How a two-helix minibinder changes against a hemerythrin family protein

The target is a bacterial hemerythrin family protein, possibly one domain of a longer chain. Proteins of this family typically carry oxygen or sense it through a pair of iron atoms.

Target sequence: MTLIKWGEELSTGVGFVDSEHKMLVNMINELNDAMLEQHGKDVVGRIITRMAAYAKTHFAHEEKEMLACSFSGYKAHKKEHDDFIDKVADLKQELDEGRIMVTTDTMKFLKSWLTSHILVTDKLYVDSFVSHGVH

The binder is a 65-residue minibinder that lays two helices against helices of the target.

Starting design: NSSRKFKMAIVIALLEMIQEYAEALANGDSKESAEELIEDILYRKIGAMSMLDELEEEEEEEKKQ

Modelled complex:
Amino acid sequence: MTLIKWGEELSTGVGFVDSEHKMLVNMINELNDAMLEQHGKDVVGRIITRMAAYAKTHFAHEEKEMLACSFSGYKAHKKEHDDFIDKVADLKQELDEGRIMVTTDTMKFLKSWLTSHILVTDKLYVDSFVSHGVH
Amino acid sequence: NSSRKFKMAIVIALLEMIQEYAEALANGDSKESAEELIEDILYRKIGAMSMLDELEEEEEEEKKQ
């Protein structure tokens, strides 16, 4: 049932980041539950769209703080964010056209992307955020 | 194209979330404080504006093609 279990290893120590990451984890788990419960593509598609909308909000929040901190890794970080949105757009298009269904491989991609992004890419800004009073 | 349609769907979803938070603020029946609800609204607005900026940039690049 729980595809991604929130644990302290996912914590960045930055308050808003941890809160928003936990929400994204919950949304990915909701999508996984909808797949396992064999919901139709309209239900699954709405969950994907809500997840992407929240992810965009979270990315915009991180990017705003990265710019405010003059974080040198901003451009590379934003590219990862933009690439994720584009990948989800491609997934949604193929689902809508009936070329794919959400599968365990789809869910493995989303889990792997989010956990790697948190554990590797997001950690690059933590020292900058903390030193500028971002919490 | 279908990528632009999905990005517009993201904007629409963000506006719907803003409406939900605004209704919670007006009704006072949320566990969240008014300050938390206002922050949620502001960040959804920021996300929506960022997506709209991307859509405008894509339109301008397509005109150059």

Nobody has measured binding here: every structure and every effect described below is computed by a prediction model.

In the starting pose, the binder's helix 1 supplies most of the greasy contact. Its Phe6 reaches target residues Thr49, Ala52, Val88, Ala89 and Lys92, while Ile10 and Leu14 rest on Ala53 and Met17 lies against Arg50. Charge helps too: binder Lys7 pairs with target Asp86, and binder Glu54, on helix 2, pairs with target Lys56 and Lys78. Also on helix 2, Tyr43 hydrogen-bonds to target His61 and Arg44 leans on target Tyr54. This design is the first baseline.

What happens if the first candidate swaps serine 3 to lysine, near the start of helix 1? Predicted affinity falls far, and the baseline stays. Ser3 only grazes target Ala89, yet with lysine the model no longer settles on a confident placement. A long, charged chain probably suits the neighborhood of a small, nonpolar alanine poorly, though so slight a contact doesn't explain the size of the drop.

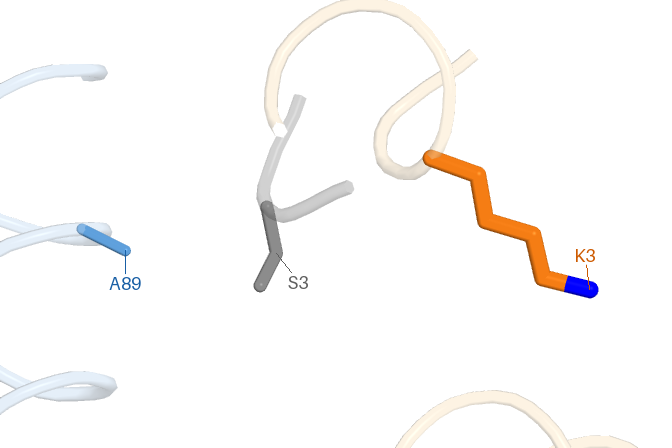
Serine 3 to lysine, laid onto the earlier pose, with the old side chain gray, the new one orange and target Ala89 blue. Throughout, dashed lines are the polar contacts of just the one model drawn; only those that persist from model to model count as bonds in the text.

Could a subtler reshaping work, with isoleucine 10 to leucine on helix 1 and glutamate 54 to proline on helix 2? Predicted affinity falls far again, so neither swap is kept. Ile10 had packed against target Ala52 and Ala53, and Glu54 had held its salt bridges to Lys56 and Lys78; now no confident placement remains. Proline carries no charge and tends to break helices, which may account for much of this, but the pair can't be separated.

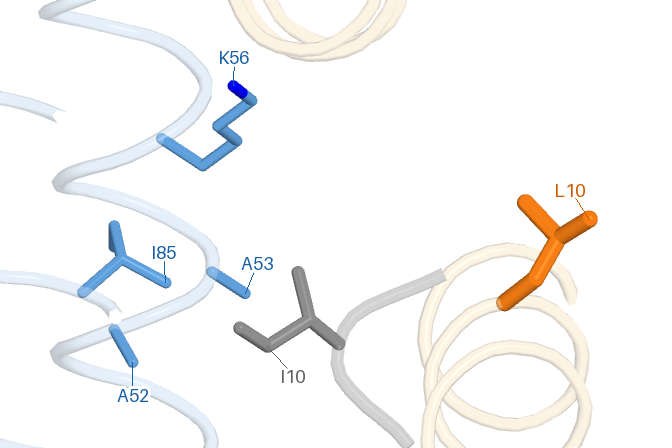
Isoleucine 10 to leucine, laid onto the earlier pose near target Ala52, Ala53, Lys56 and Ile85.

Does an aromatic ring do better than a flexible chain when methionine 17 to phenylalanine is the only swap? Predicted affinity falls far, and the baseline is unchanged. Met17 lay along target Arg50, and the model finds no confident placement for the phenylalanine version. The stiffer, bulkier ring may not fit this version of the interface.

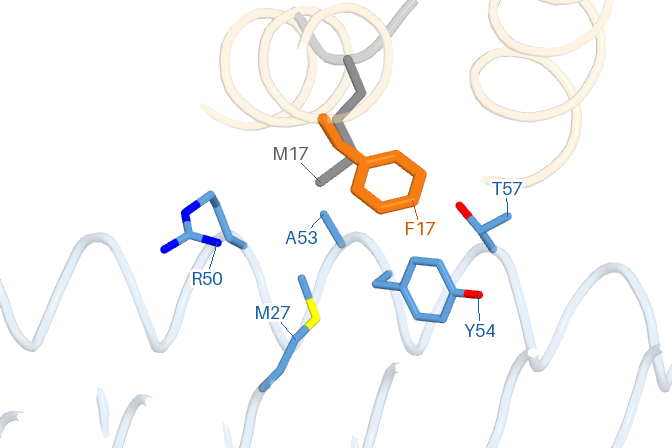
Methionine 17 to phenylalanine, laid onto the earlier pose near target Arg50, Ala53 and Tyr54.

What if acids are adjusted on both helices, alanine 13 to aspartate and glutamate 54 to aspartate? Predicted affinity drops a long way, and the baseline holds. Ala13 had only light contact with target Thr49 and Ala53, while Glu54 was bridging to Lys56 and Lys78. The model loses its confident pose. Aspartate keeps the negative charge at 54 but is shorter, so it may reach the lysines less well; the new charge at 13 could equally be to blame.

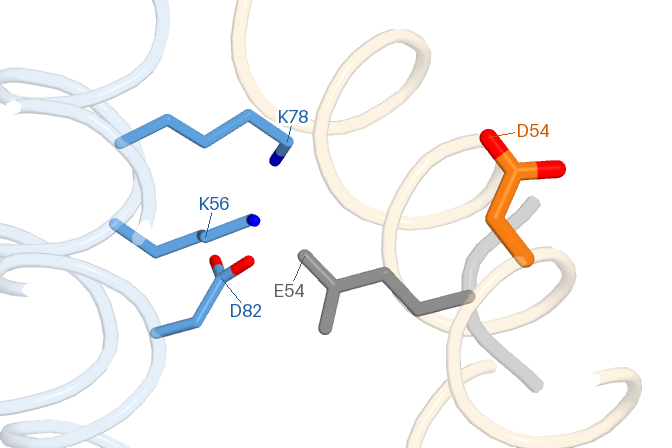
Glutamate 54 to aspartate, laid onto the earlier pose near target Lys56, Lys78 and Asp82.

Now consider a single swap on helix 2, arginine 44 to threonine: is losing a large charged side chain a cost? Predicted affinity rises far, and this candidate becomes the baseline. Arg44 had leaned on target Tyr54; Thr44 instead hydrogen-bonds to target Thr57. Meanwhile binder Met17 moves off Arg50 and onto Ala53 and Tyr54. The smaller side chain plausibly frees room beside Tyr54 that Met17 can use.

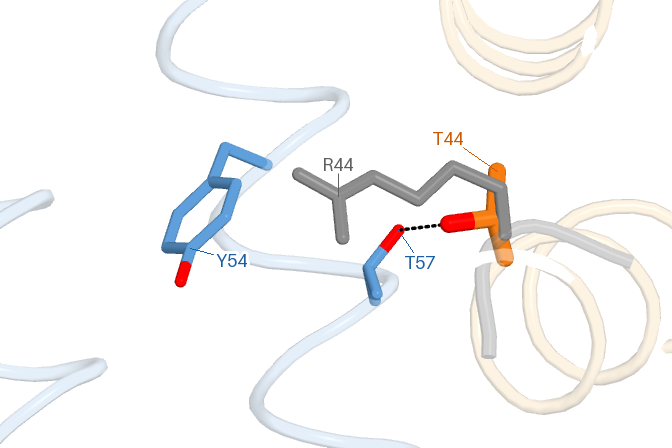
Arginine 44 to threonine, with target Tyr54 and Thr57.

With that new baseline, can both helices take larger residues, serine 2 to arginine and glycine 47 to tryptophan? Predicted affinity falls far, and both swaps are dropped. Ser2 had packed on target Gln93, and Gly47 had sat lightly against Lys56 and Ala60. No confident pose survives. Tryptophan is far bulkier than glycine, so crowding on helix 2 is a reasonable suspicion, though the arginine may contribute.

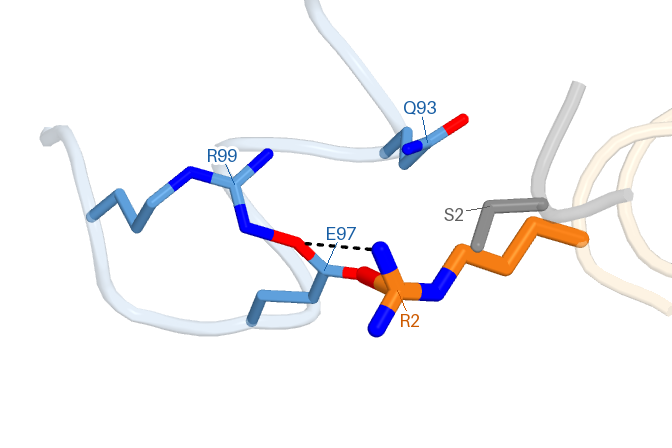
Serine 2 to arginine, with target Gln93, Glu97 and Arg99.

How much does the side chain at 17 matter now that it touches Ala53 and Tyr54? Swapping methionine 17 to threonine tests this alone, and predicted affinity falls far. The baseline keeps its methionine. Thr17 makes no steady contact with the target, and the hydrogen bond from binder Thr44 to target Thr57 disappears as well. Threonine is probably too short and too polar to replace the greasy reach of methionine.

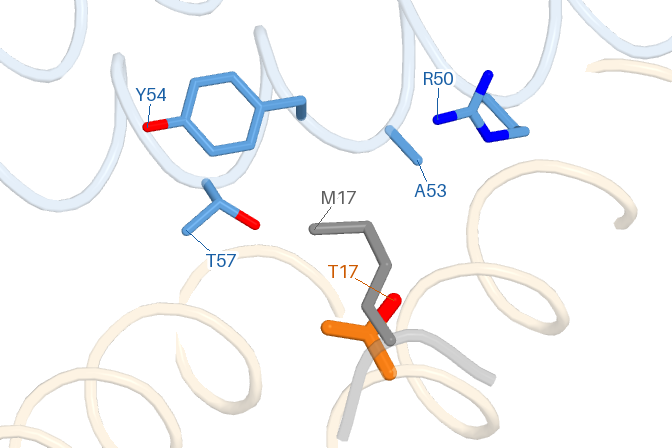
Methionine 17 to threonine, with target Arg50, Ala53, Tyr54 and Thr57.

Would it help to remove a repulsion? Binder Asp40 sits near target Glu20, two negative charges together, and this candidate makes the swap aspartate 40 to tryptophan along with alanine 9 to valine. Predicted affinity falls, and the baseline stands. Trp40 does pack on target Glu20, Tyr54 and Thr57, while Val9 touches Thr49 as lightly as Ala9 did. The contacts alone would suggest a gain, so they don't explain the result.

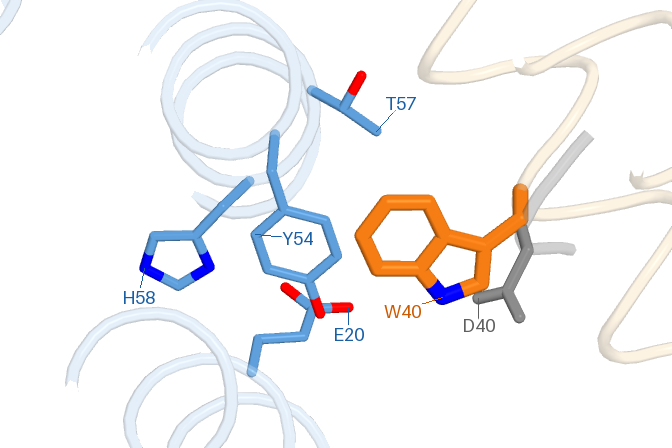
Aspartate 40 to tryptophan, with target Glu20, Tyr54 and Thr57.

Can the same acid be used instead, by placing a positive charge near it? The swaps are tyrosine 43 to arginine and leucine 14 to isoleucine. Predicted affinity falls, and neither is carried forward. Arg43 gains a salt bridge to target Glu20 and still packs on His61, and Ile14 extends from Ala53 to Lys56 and Thr57. Against that, Tyr43's contact with Lys64 and Thr44's hydrogen bond to Thr57 are lost. The new salt bridge perhaps doesn't repay those losses.

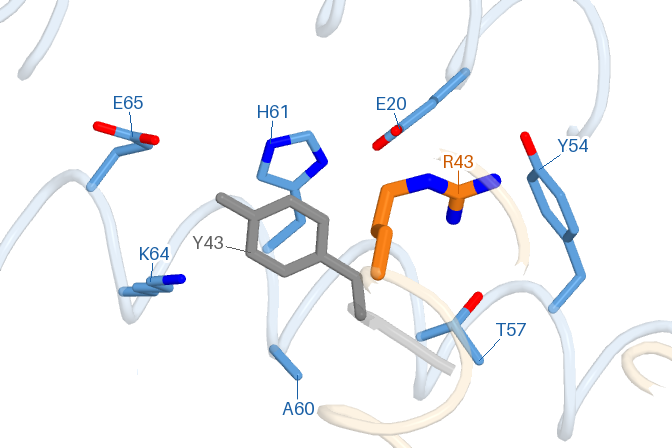
Tyrosine 43 to arginine, with target Glu20, His61 and Lys64.

What follows from changing charge on helix 1, with lysine 7 to glutamate and leucine 14 to arginine? Predicted affinity falls far, and the baseline remains. Lys7 had been paired with target Asp86, and Leu14 had packed on Ala53; the model now finds no confident pose. Glutamate would set a negative charge facing a negative one, a likely source of trouble, though arginine 14 may share it.

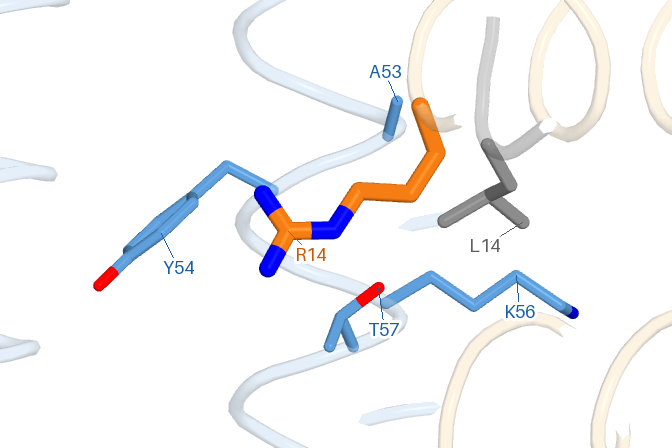
Leucine 14 to arginine, with target Ala53, Tyr54, Lys56 and Thr57.

Is there a polar residue that suits position 14? This candidate combines leucine 14 to histidine with serine 2 to proline. Predicted affinity rises, and both swaps enter the baseline. His14 still packs on target Ala53, adds Lys56, and hydrogen-bonds to Thr57 and to the backbone of Ala53. Pro2 keeps the contact with Gln93 that Ser2 had. Histidine can pack and hydrogen-bond at once, which may be the advantage, but the two swaps arrive together and the credit stays shared.

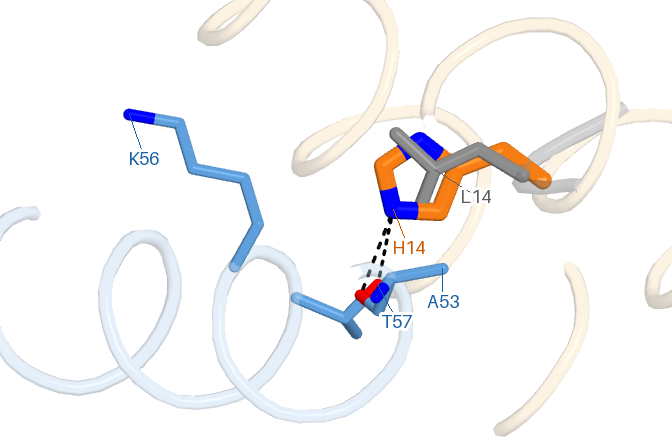
Leucine 14 to histidine, with target Ala53, Lys56 and Thr57.

Next comes the broadest greasy contact on helix 1. Does phenylalanine 6 to leucine, made alone, preserve it? Predicted affinity falls far, and Phe6 stays. The phenylalanine touches target Thr49, Ala52, Val88, Ala89 and Lys92; leucine keeps only Ala89 and Lys92. Leucine is smaller and has no ring, so it likely fills this pocket incompletely.

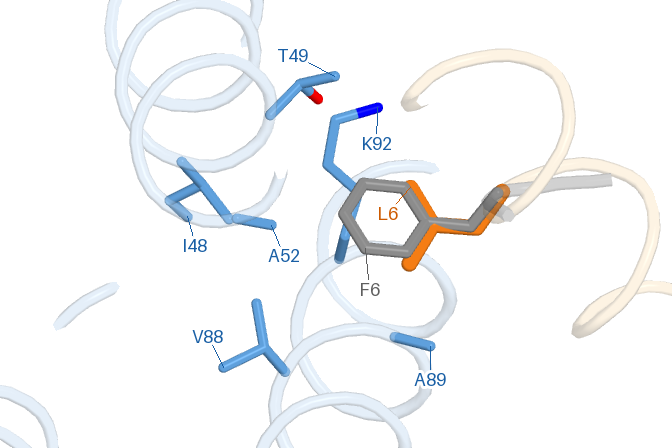
Phenylalanine 6 to leucine, with target Thr49, Ala52, Val88, Ala89 and Lys92.

If the ring matters, is phenylalanine 6 to tyrosine a safer swap? Predicted affinity still falls, though less steeply than with leucine, and the baseline doesn't change. Tyr6 merely brushes Ala89 and Lys92 and loses Thr49, Ala52 and Val88. The added hydroxyl is polar, and a mostly greasy pocket probably accommodates it poorly.

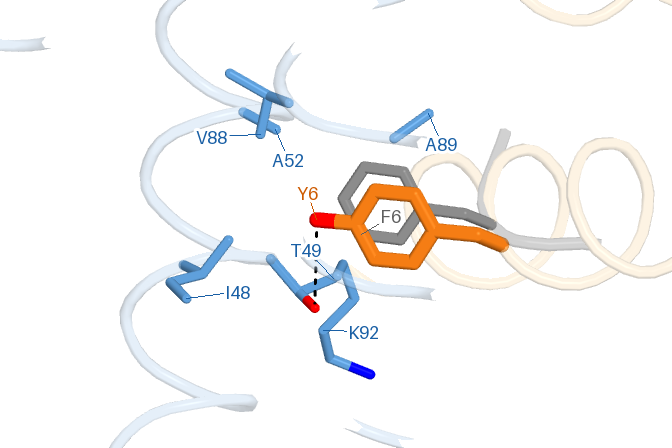
Phenylalanine 6 to tyrosine, with target Thr49, Ala52, Val88, Ala89 and Lys92.

Can helix 1 take more leucine, through proline 2 to leucine and isoleucine 10 to leucine? Predicted affinity falls far, and both are set aside. Leu10 retains Ala52 and Ala53, and Leu2 trades Gln93 for Lys56 and Ile85, but the whole binder shifts. Phe6 loses Thr49, Ala52 and Val88 in the process. That loss of greasy contact probably matters more than what Leu2 gains, though which swap moves the binder is unclear.

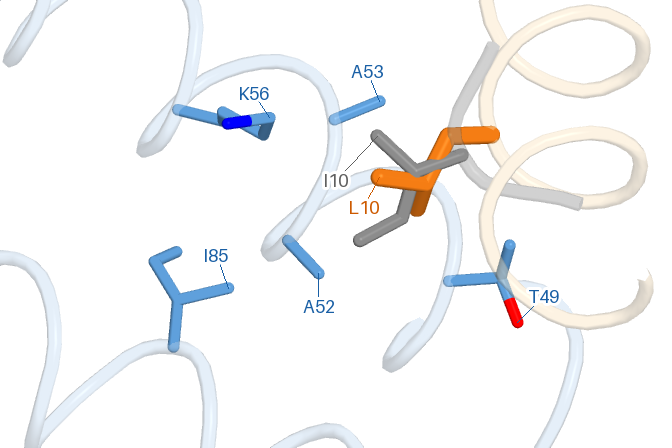
Isoleucine 10 to leucine, with target Thr49, Ala52, Ala53, Lys56 and Ile85.

Does the baseline still need its histidine? Here histidine 14 to leucine comes with lysine 63 to arginine, far along helix 2. Predicted affinity falls, and the baseline keeps His14. Leu14 packs on target Ala53 but gives up Lys56 and both hydrogen bonds. Residue 63 has no steady target contact before or after. The lost polar contacts are the likelier reason, since leucine's side chain can't form hydrogen bonds.

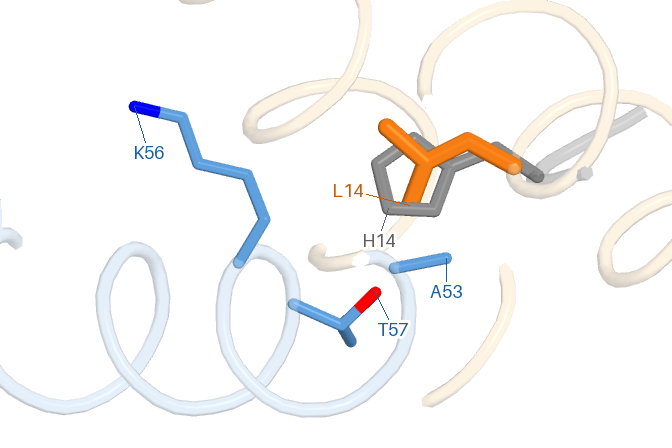
Histidine 14 to leucine, with target Ala53, Lys56 and Thr57.

The surroundings of position 17 have changed since phenylalanine was first tried, so what does it do now, paired with glycine 47 to tyrosine? Methionine 17 to phenylalanine is the other half, and predicted affinity falls far. The baseline stays put. Met17 had packed on target Tyr54, and Gly47 had lightly touched Lys56, Thr57 and Ala60; no confident pose replaces them. A large ring at 47 may crowd the helices apart, but this pair alone can't show which swap is responsible.

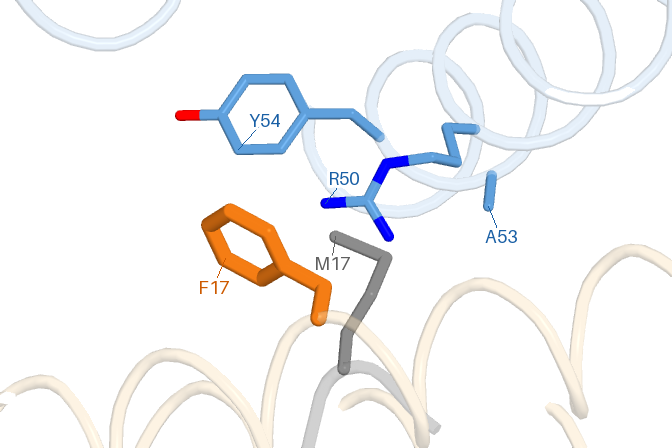
Methionine 17 to phenylalanine, in the candidate that also changes glycine 47, with target Arg50, Ala53 and Tyr54.

And if methionine 17 to phenylalanine is paired with leucine 42 to tyrosine instead? Predicted affinity rises, and this candidate becomes the baseline. Phe17 packs on target Arg50, Ala53 and Tyr54, where Met17 had reached only Tyr54. Tyr42 goes from no steady contact to a light touch on Lys64. The wider contact of the aromatic ring is a plausible reason, though Tyr42's share remains unknown.

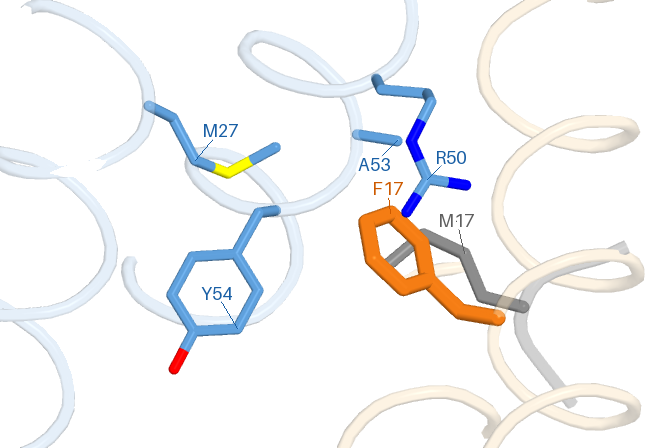
Methionine 17 to phenylalanine, in the candidate that also changes leucine 42, with target Met27, Arg50, Ala53 and Tyr54.

That last candidate is the best overall, with predicted affinity far above the starting design. It carries proline 2, histidine 14, phenylalanine 17, tyrosine 42 and threonine 44.

Final design: NPSRKFKMAIVIAHLEFIQEYAEALANGDSKESAEELIEDIYYTKIGAMSMLDELEEEEEEEKKQ

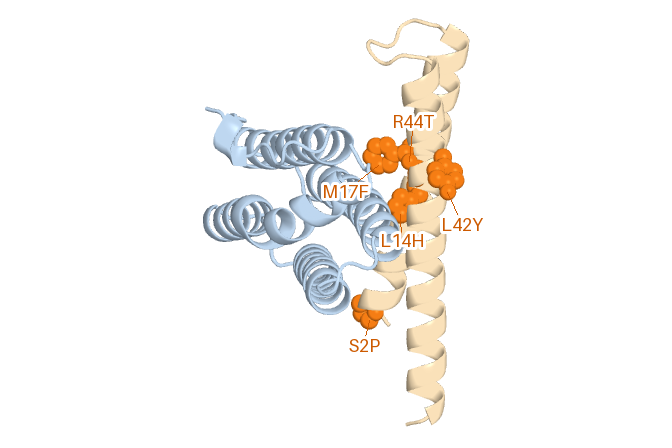
The whole final complex, target pale blue and binder pale orange, with the side chains that differ from the start as orange spheres.

What does this target want from a binder? The predictions favor a greasy helix 1 anchored by phenylalanine at 6, where leucine and tyrosine, each tested alone, both lose contacts. Position 10 appears to prefer isoleucine, though leucine was only tried alongside other swaps. Position 14 favors a side chain that packs and hydrogen-bonds, as histidine does near Ala53, Lys56 and Thr57; isoleucine, leucine and arginine all came in losing pairs. Position 17 needs greasy bulk rather than threonine, but phenylalanine helps only in the right surroundings: it fails alone in the starting design and beside tyrosine 47, and succeeds beside tyrosine 42.

On helix 2, a small threonine at 44 is the clearest single gain, and tyrosine at 43 seems worth keeping for His61. Charges should oppose the target's: lysine 7 faces Asp86, and glutamate 54 faces Lys56. The predictions advise against lysine at 3 and, less certainly, against large rings at 47, since both were tested in pairs. They also warn that extra contacts, like those of tryptophan 40, don't guarantee a higher predicted affinity.